Engineer: The target is a DUF504 domain-containing protein from a Candidatus Woesearchaeota archaeon.

Target sequence: METIVELMNKIKWKEEDKSKFKIAYLDRFKDELQEIKFLDIKEINKFSMIIAMDFGDVEIPLHRIRKVYRDNVCIWKRD

Starting nanobody, numbered sequentially along the chain: QVQLQESGGGLVQAGGSLRLSCAASGNTSGIGGMGWYRQAPGKEREFVAAIYSGGDTFYADSVKGRFTISRDNAKNTVYLQMNSLKPEDTAVYYCASNNLDYWGQGTQVTVSS

Modelled complex:
Amino acid sequence: METIVELMNKIKWKEEDKSKFKIAYLDRFKDELQEIKFLDIKEINKFSMIIAMDFGDVEIPLHRIRKVYRDNVCIWKRD
Amino acid sequence: QVQLQESGGGLVQAGGSLRLSCAASGNTSGIGGMGWYRQAPGKEREFVAAIYSGGDTFYADSVKGRFTISRDNAKNTVYLQMNSLKPEDTAVYYCASNNLDYWGQGTQVTVSS
């Protein structure tokens, strides 16, 4: 299985229609995985990503990502 | 890199009040929310309260109505006002961010009967 870093970079550089993709991650204070559109990601670093939120940019470690969806179908996951 | 520093813990009689502070320093621009967990001896760490940069707040049922979380964005500081304290509130209180892997070292709160 691809690493999350490999998958995220593949979507960033090789996918023609990135609007198909969503990322689900753990927020420490919330019980449910939080979903974001791939297009809301401003930056992907070695260990984290920067996402745009209404109140400003938020940094999320890549290890918090638990699922990736393409057209609402889970294509990558880990526990 | 971010450092979280708690302060304001101590010994207080039941029915009393304390105000905890958590100051964030370093590269704080990526913090979306900050909050508090607590851990009593022999128990699992449990959620207490959180506040997000957008203003939304969340509380554990056990503290609703007694604790109030607030923030001062200019100081990158979150406060936990703890009123009507009970012996059951005795614990080490830890500050944490919602997304990033940063925790404070904890501050002891002891409520005597």

Analyst: All structures and binding changes here are computed predictions, not lab measurements.

Engineer: In what direction, if any, would S53G+D101E move binding?

Analyst: Downward, by prediction. In the starting binder, S53 in CDR2 rests against target F55, while D101 in CDR3 forms salt bridges with target R28 and R64 and hydrogen-bonds to H63. The variant has no reliable pose, so neither mutation can be singled out.

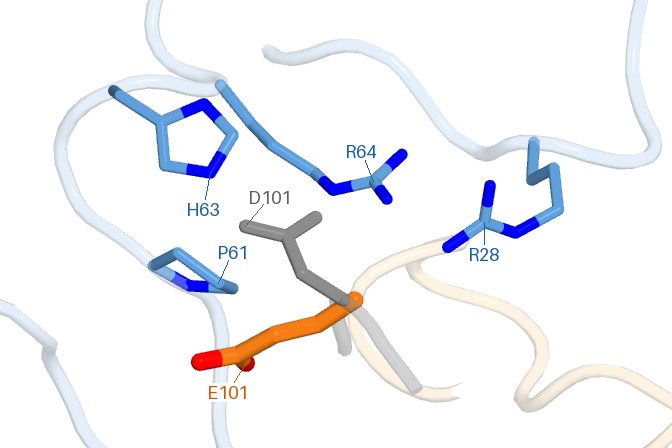
D101E overlaid on the earlier pose near target R28, H63 and R64, with the old side chain gray, the new one orange and target residues blue. Throughout, dashed lines are the polar contacts of just the one model drawn; the text follows the consensus of the predictions, so the two can differ.

Engineer: How does Y52G affect the favourability of binding?

Analyst: It is predicted to go down. Binder Y52 in CDR2 hydrogen-bonds to target D27 and lies against D27, F29 and K30. The variant cannot be placed confidently, but glycine offers neither ring nor hydroxyl, which probably explains the loss.

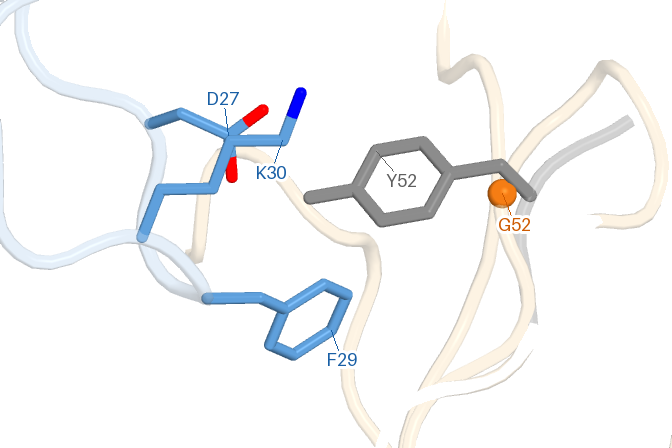
Y52G overlaid on the earlier pose near target D27, F29 and K30.

Engineer: Does G35D leave binding intact?

Analyst: No, it impairs modelled binding. Binder G35 in CDR1 only grazes target F29. The new pose is uncertain, but aspartate may force both bulk and charge beside that hydrophobic ring.

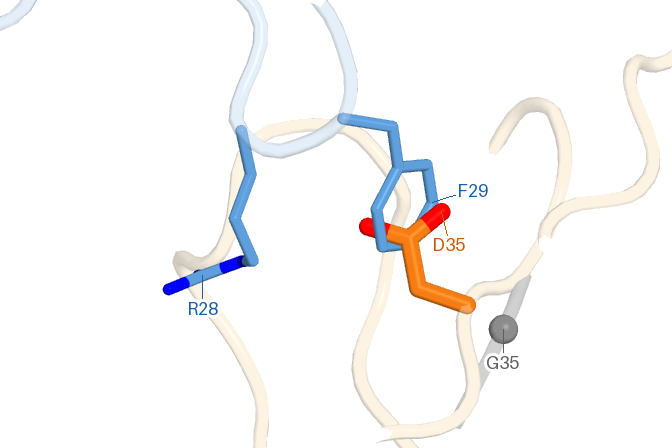
G35D overlaid on the earlier pose near target R28 and F29.

Engineer: Which way would A50K+L100F move binding?

Analyst: Downward, in the prediction. Binder A50 in CDR2 contacts target F29. L100 in CDR3 leans on target E59 and P61, and its backbone hydrogen-bonds to R28. Either larger replacement could crowd the interface, though no dependable pose emerges to show it.

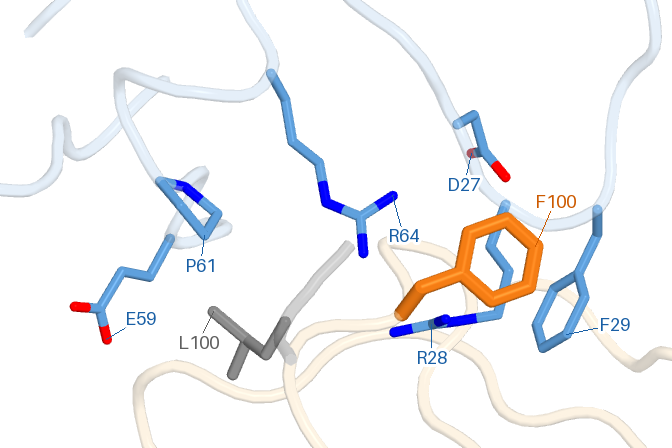
L100F overlaid on the earlier pose near target R28, E59, P61 and R64.

Engineer: What does G30A do to the favourability of binding?

Analyst: The computed favourability falls. Binder G30 in CDR1 makes a backbone-to-backbone hydrogen bond with target E59. The alanine variant's placement is unclear; perhaps glycine's flexibility helps the loop meet that strand.

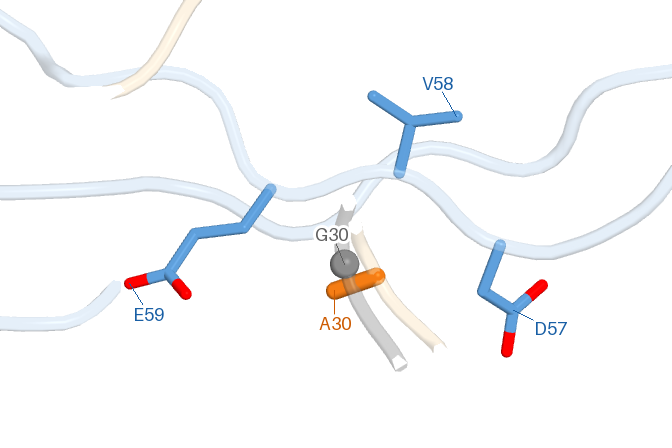
G30A beside target D57, V58 and E59.

Engineer: Does binding survive Y52S?

Analyst: It is predicted to weaken, again without a trustworthy pose. Serine keeps a hydroxyl, but is probably too short to reach target D27 or cover F29 and K30. Together with Y52G, this suggests the position needs tyrosine's reach and ring.

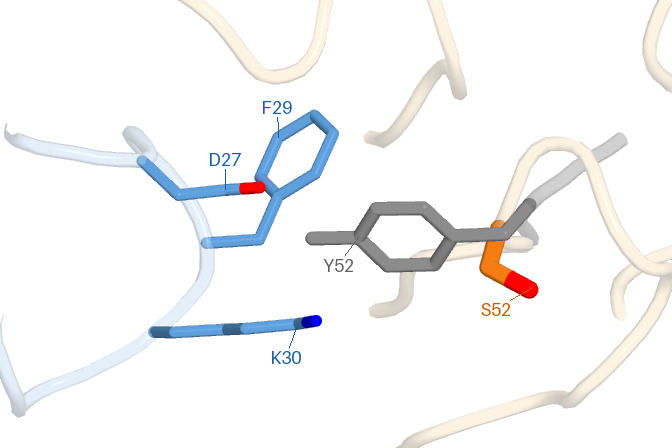
Y52S overlaid on the earlier pose near target D27, F29 and K30.

Engineer: Would G33E+D101E shift binding either way?

Analyst: Predicted binding stays about where it is. Binder G33 in CDR1 brushes target F29, and glutamate at 101 preserves the charge that pairs with the target's arginines. The pose is unresolved, so I can't say those salt bridges survive. The starting design remains the running best.

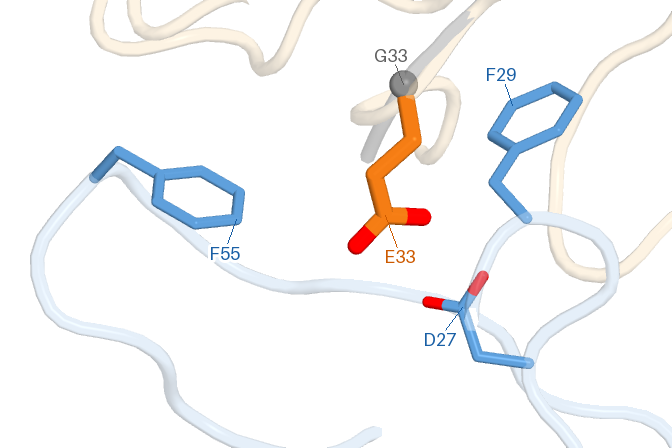
G33E overlaid on the earlier pose near target D27, F29 and F55.

Engineer: How is binding affected by G35A?

Analyst: It is expected to become less favourable, and the variant has no convincing pose. Since both a methyl group and an aspartate do worse than glycine, I infer that there is little room here, next to target F29.

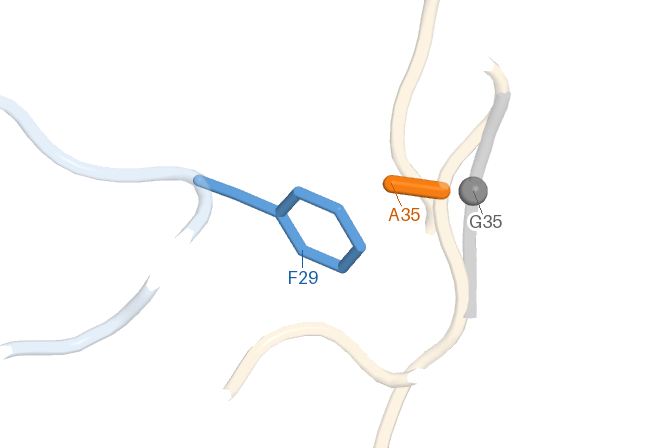
G35A overlaid on the earlier pose near target F29.

Engineer: Does L100S leave binding intact?

Analyst: Yes, and it greatly improves predicted binding. Serine gives up leucine's packing against target E59 and P61, keeps the backbone hydrogen bond to R28 and adds one to R64. Nearby, binder A96 meets target F29 and binder N99 shifts from target I60 to E59. The smaller side chain may let CDR3 settle against both arginines. This becomes the running best.

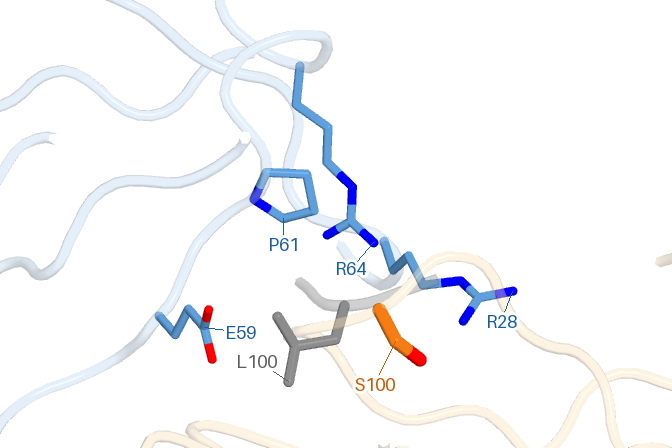
L100S among target R28, E59, P61 and R64.

Engineer: Where would F58L+N99Y take binding from there?

Analyst: Upward, as modelled. In CDR2, binder F58 touched target K30, whereas leucine reaches both K30 and F29. In CDR3, N99 rested on target E59; tyrosine instead spreads across Y25, D27, M53, V58 and I60, with a backbone hydrogen bond to R64. That largely hydrophobic patch plausibly suits an aromatic ring, although the two mutations aren't separated. Both join the running best.

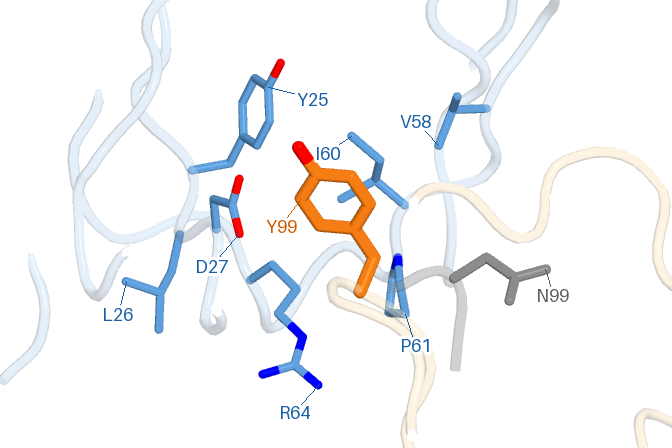
N99Y near target Y25, D27, V58, I60 and R64, with the old binder overlaid on the new pose.

Engineer: How does favourability respond to G33A+Y102H?

Analyst: It drops sharply in the prediction. Binder A33 presses on target F29, which glycine only skimmed, while binder Y52 loses that ring and Y99 loses target Y25. Position 102 in CDR3 hardly reaches target R28 as either residue. Alanine may disturb the fit around F29, but histidine could also contribute.

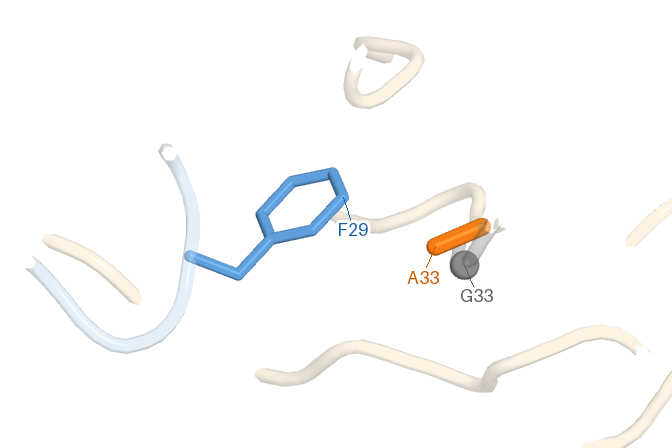
G33A beside target F29.

Engineer: Is binding preserved with N98L?

Analyst: No, predicted binding suffers. Binder N98 in CDR3 hydrogen-bonds to target D27 and pairs backbones with R28. Leucine still contacts D27 and F29 and gains a backbone bond to R64, but loses both original bonds. A polar amide seems a better partner for the aspartate than a similarly sized hydrocarbon.

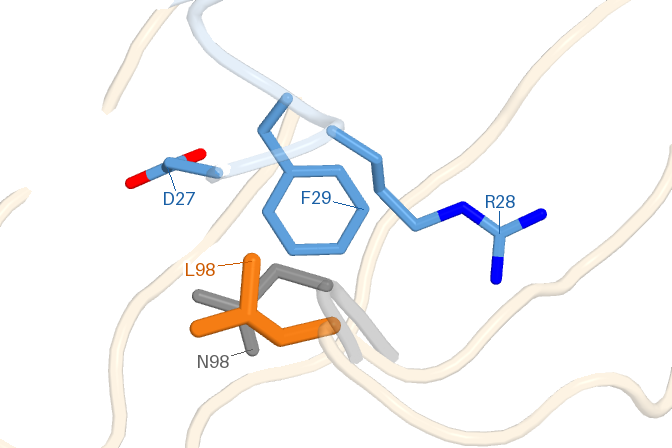
N98L beside target D27, R28 and F29.

Engineer: In what direction would G30R+D101Q move binding?

Analyst: Steeply downward, by prediction. Binder R30 retains the backbone bond to target E59 and adds packing on target I50, V58 and E59. Neutral Q101, however, loses aspartate's salt bridge to target R64 and hydrogen bond to H63. The missing charge is a likely cause, though G30A did worse than glycine earlier, so arginine may cost something too.

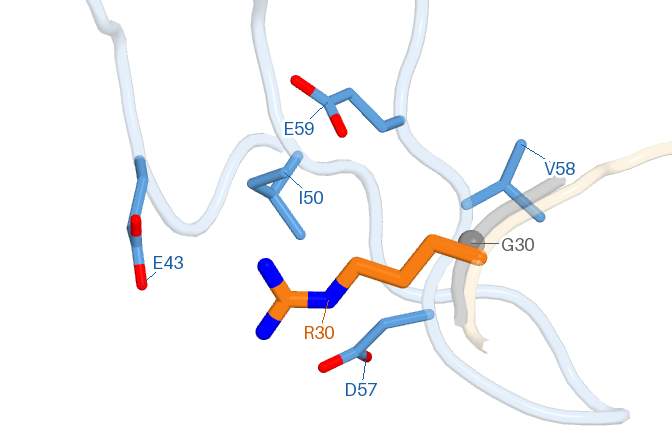
G30R near target I50, D57, V58 and E59.

Engineer: What happens to favourability with S100G?

Analyst: The computed value goes far down. Serine's backbone bonds to target R28 and R64 disappear, leaving glycine only faintly touching P61 and R64. Binder Y99 also loses its bond to R64, and new bonds from N98 and D101 evidently don't compensate. Leucine may be too bulky here, and glycine too flexible to hold the loop's shape.

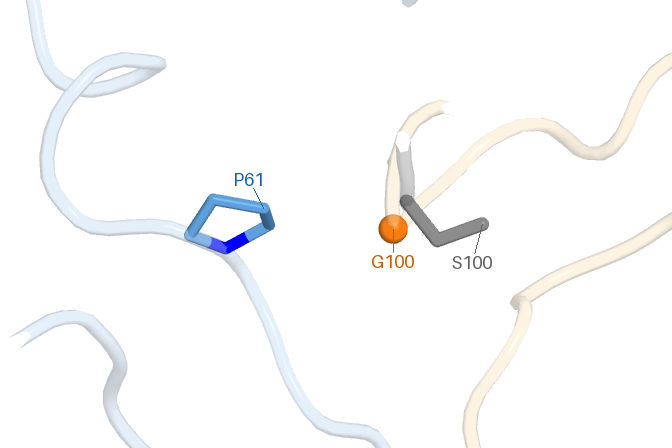
S100G beside target P61.

Engineer: Does N98L+D101S leave binding intact?

Analyst: No, the predicted impairment is large. Binder L98 holds only target F29, without asparagine's bonds to D27 and R28, and S101 gives up the bonds to H63 and R64. The drop exceeds that of N98L alone, suggesting that the aspartate at 101 matters in its own right.

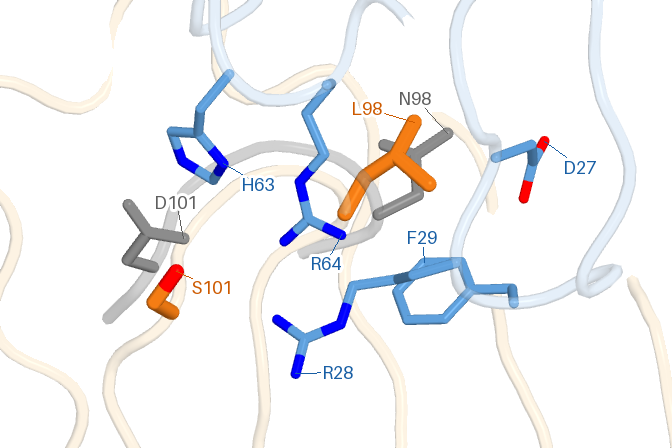
N98L+D101S near target D27, R28, F29, H63 and R64.

Engineer: Which way does S97F+S100N send binding?

Analyst: A long way down, as modelled. In CDR3, binder F97 keeps serine's backbone bond to target R28. N100 also bonds to R28 but loses R64, and binder Y99 lets go of R64 and D27. The extra bulk may distort the loop, though I can't apportion it between the mutations.

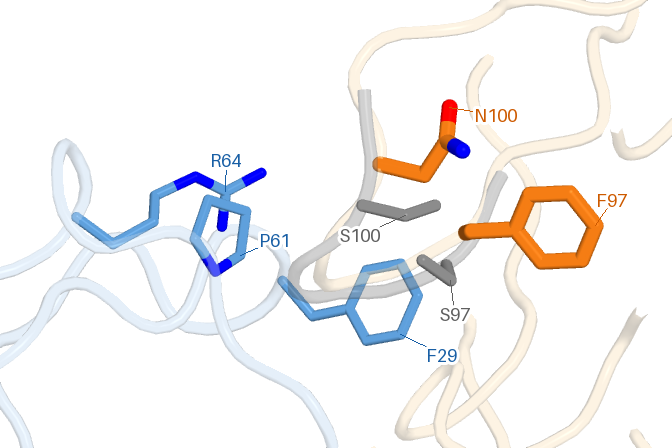
S97F+S100N near target F29, P61 and R64.

Engineer: How is favourability affected by L58F+Y99F?

Analyst: It is predicted to decline. Restoring phenylalanine at binder position 58 keeps the contacts with target F29 and K30. F99 still covers target Y25, V58 and I60, but loses D27, M53 and the backbone bond to R64. Tyrosine's hydroxyl may help seat the ring, although the change at 58 clouds that inference.

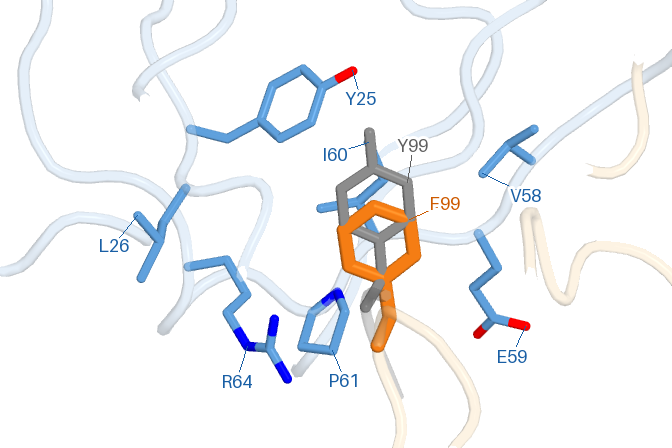
Y99F near target Y25, V58, I60 and R64.

Engineer: Does A50G+S53N leave binding intact?

Analyst: Yes, and predicted binding improves. Binder G50 has only a glancing contact with target F29, where alanine packed against it. N53 lightly touches target F55, as serine did, and now V58 too. These contacts don't explain the gain, and neither mutation is isolated. Both enter the running best.

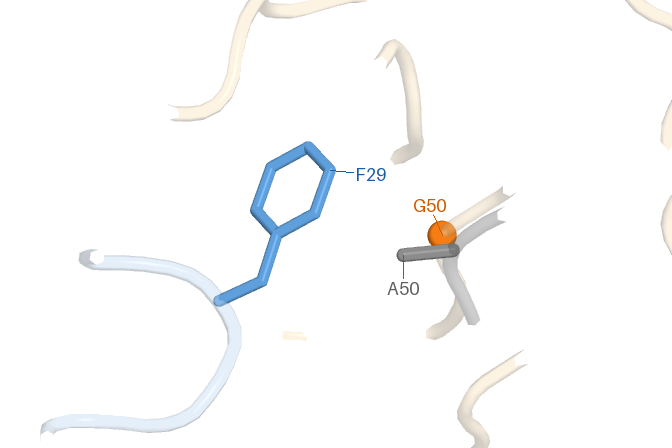
A50G beside target F29.

Engineer: Which design is best overall?

Analyst: That one, carrying A50G+S53N+F58L+N99Y+L100S. It has a confident modelled interface and is predicted to bind far better than the start. Its Y99 also reaches target L26 and hydrogen-bonds to Q34.

Final sequence: QVQLQESGGGLVQAGGSLRLSCAASGNTSGIGGMGWYRQAPGKEREFVAGIYNGGDTLYADSVKGRFTISRDNAKNTVYLQMNSLKPEDTAVYYCASNYSDYWGQGTQVTVSS

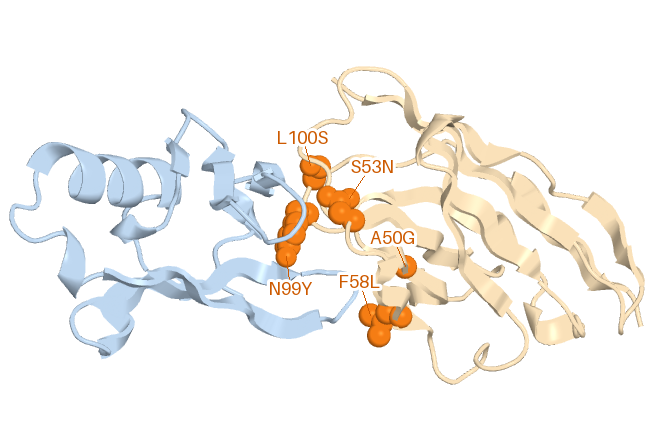
The final complex, with the target pale blue, the binder pale orange and side chains that differ from the start as orange spheres.

Engineer: What does this target want from a binder?

Analyst: The predictions favor enclosing its D27–K30 stretch. Binder Y37, F47, Y52, L58 and N98 surround target F29, with Y52 and N98 also hydrogen-bonding to D27. Target R28 takes bonds from binder Y37 and the CDR3 backbone, and rests against W103. Binder G30 pairs backbones with target E59.

In CDR3, they favor a polar amide at 98, tyrosine at 99 over the target's Y25, M53, V58 and I60 patch, serine at 100 with its backbone bonded to both arginines, and a negative charge at 101 facing H63 and R64.

They argue against shortening binder Y52, adding side chains at G30 or G35, making 98 hydrophobic, neutralizing 101, or putting glycine or a bulky residue at 100.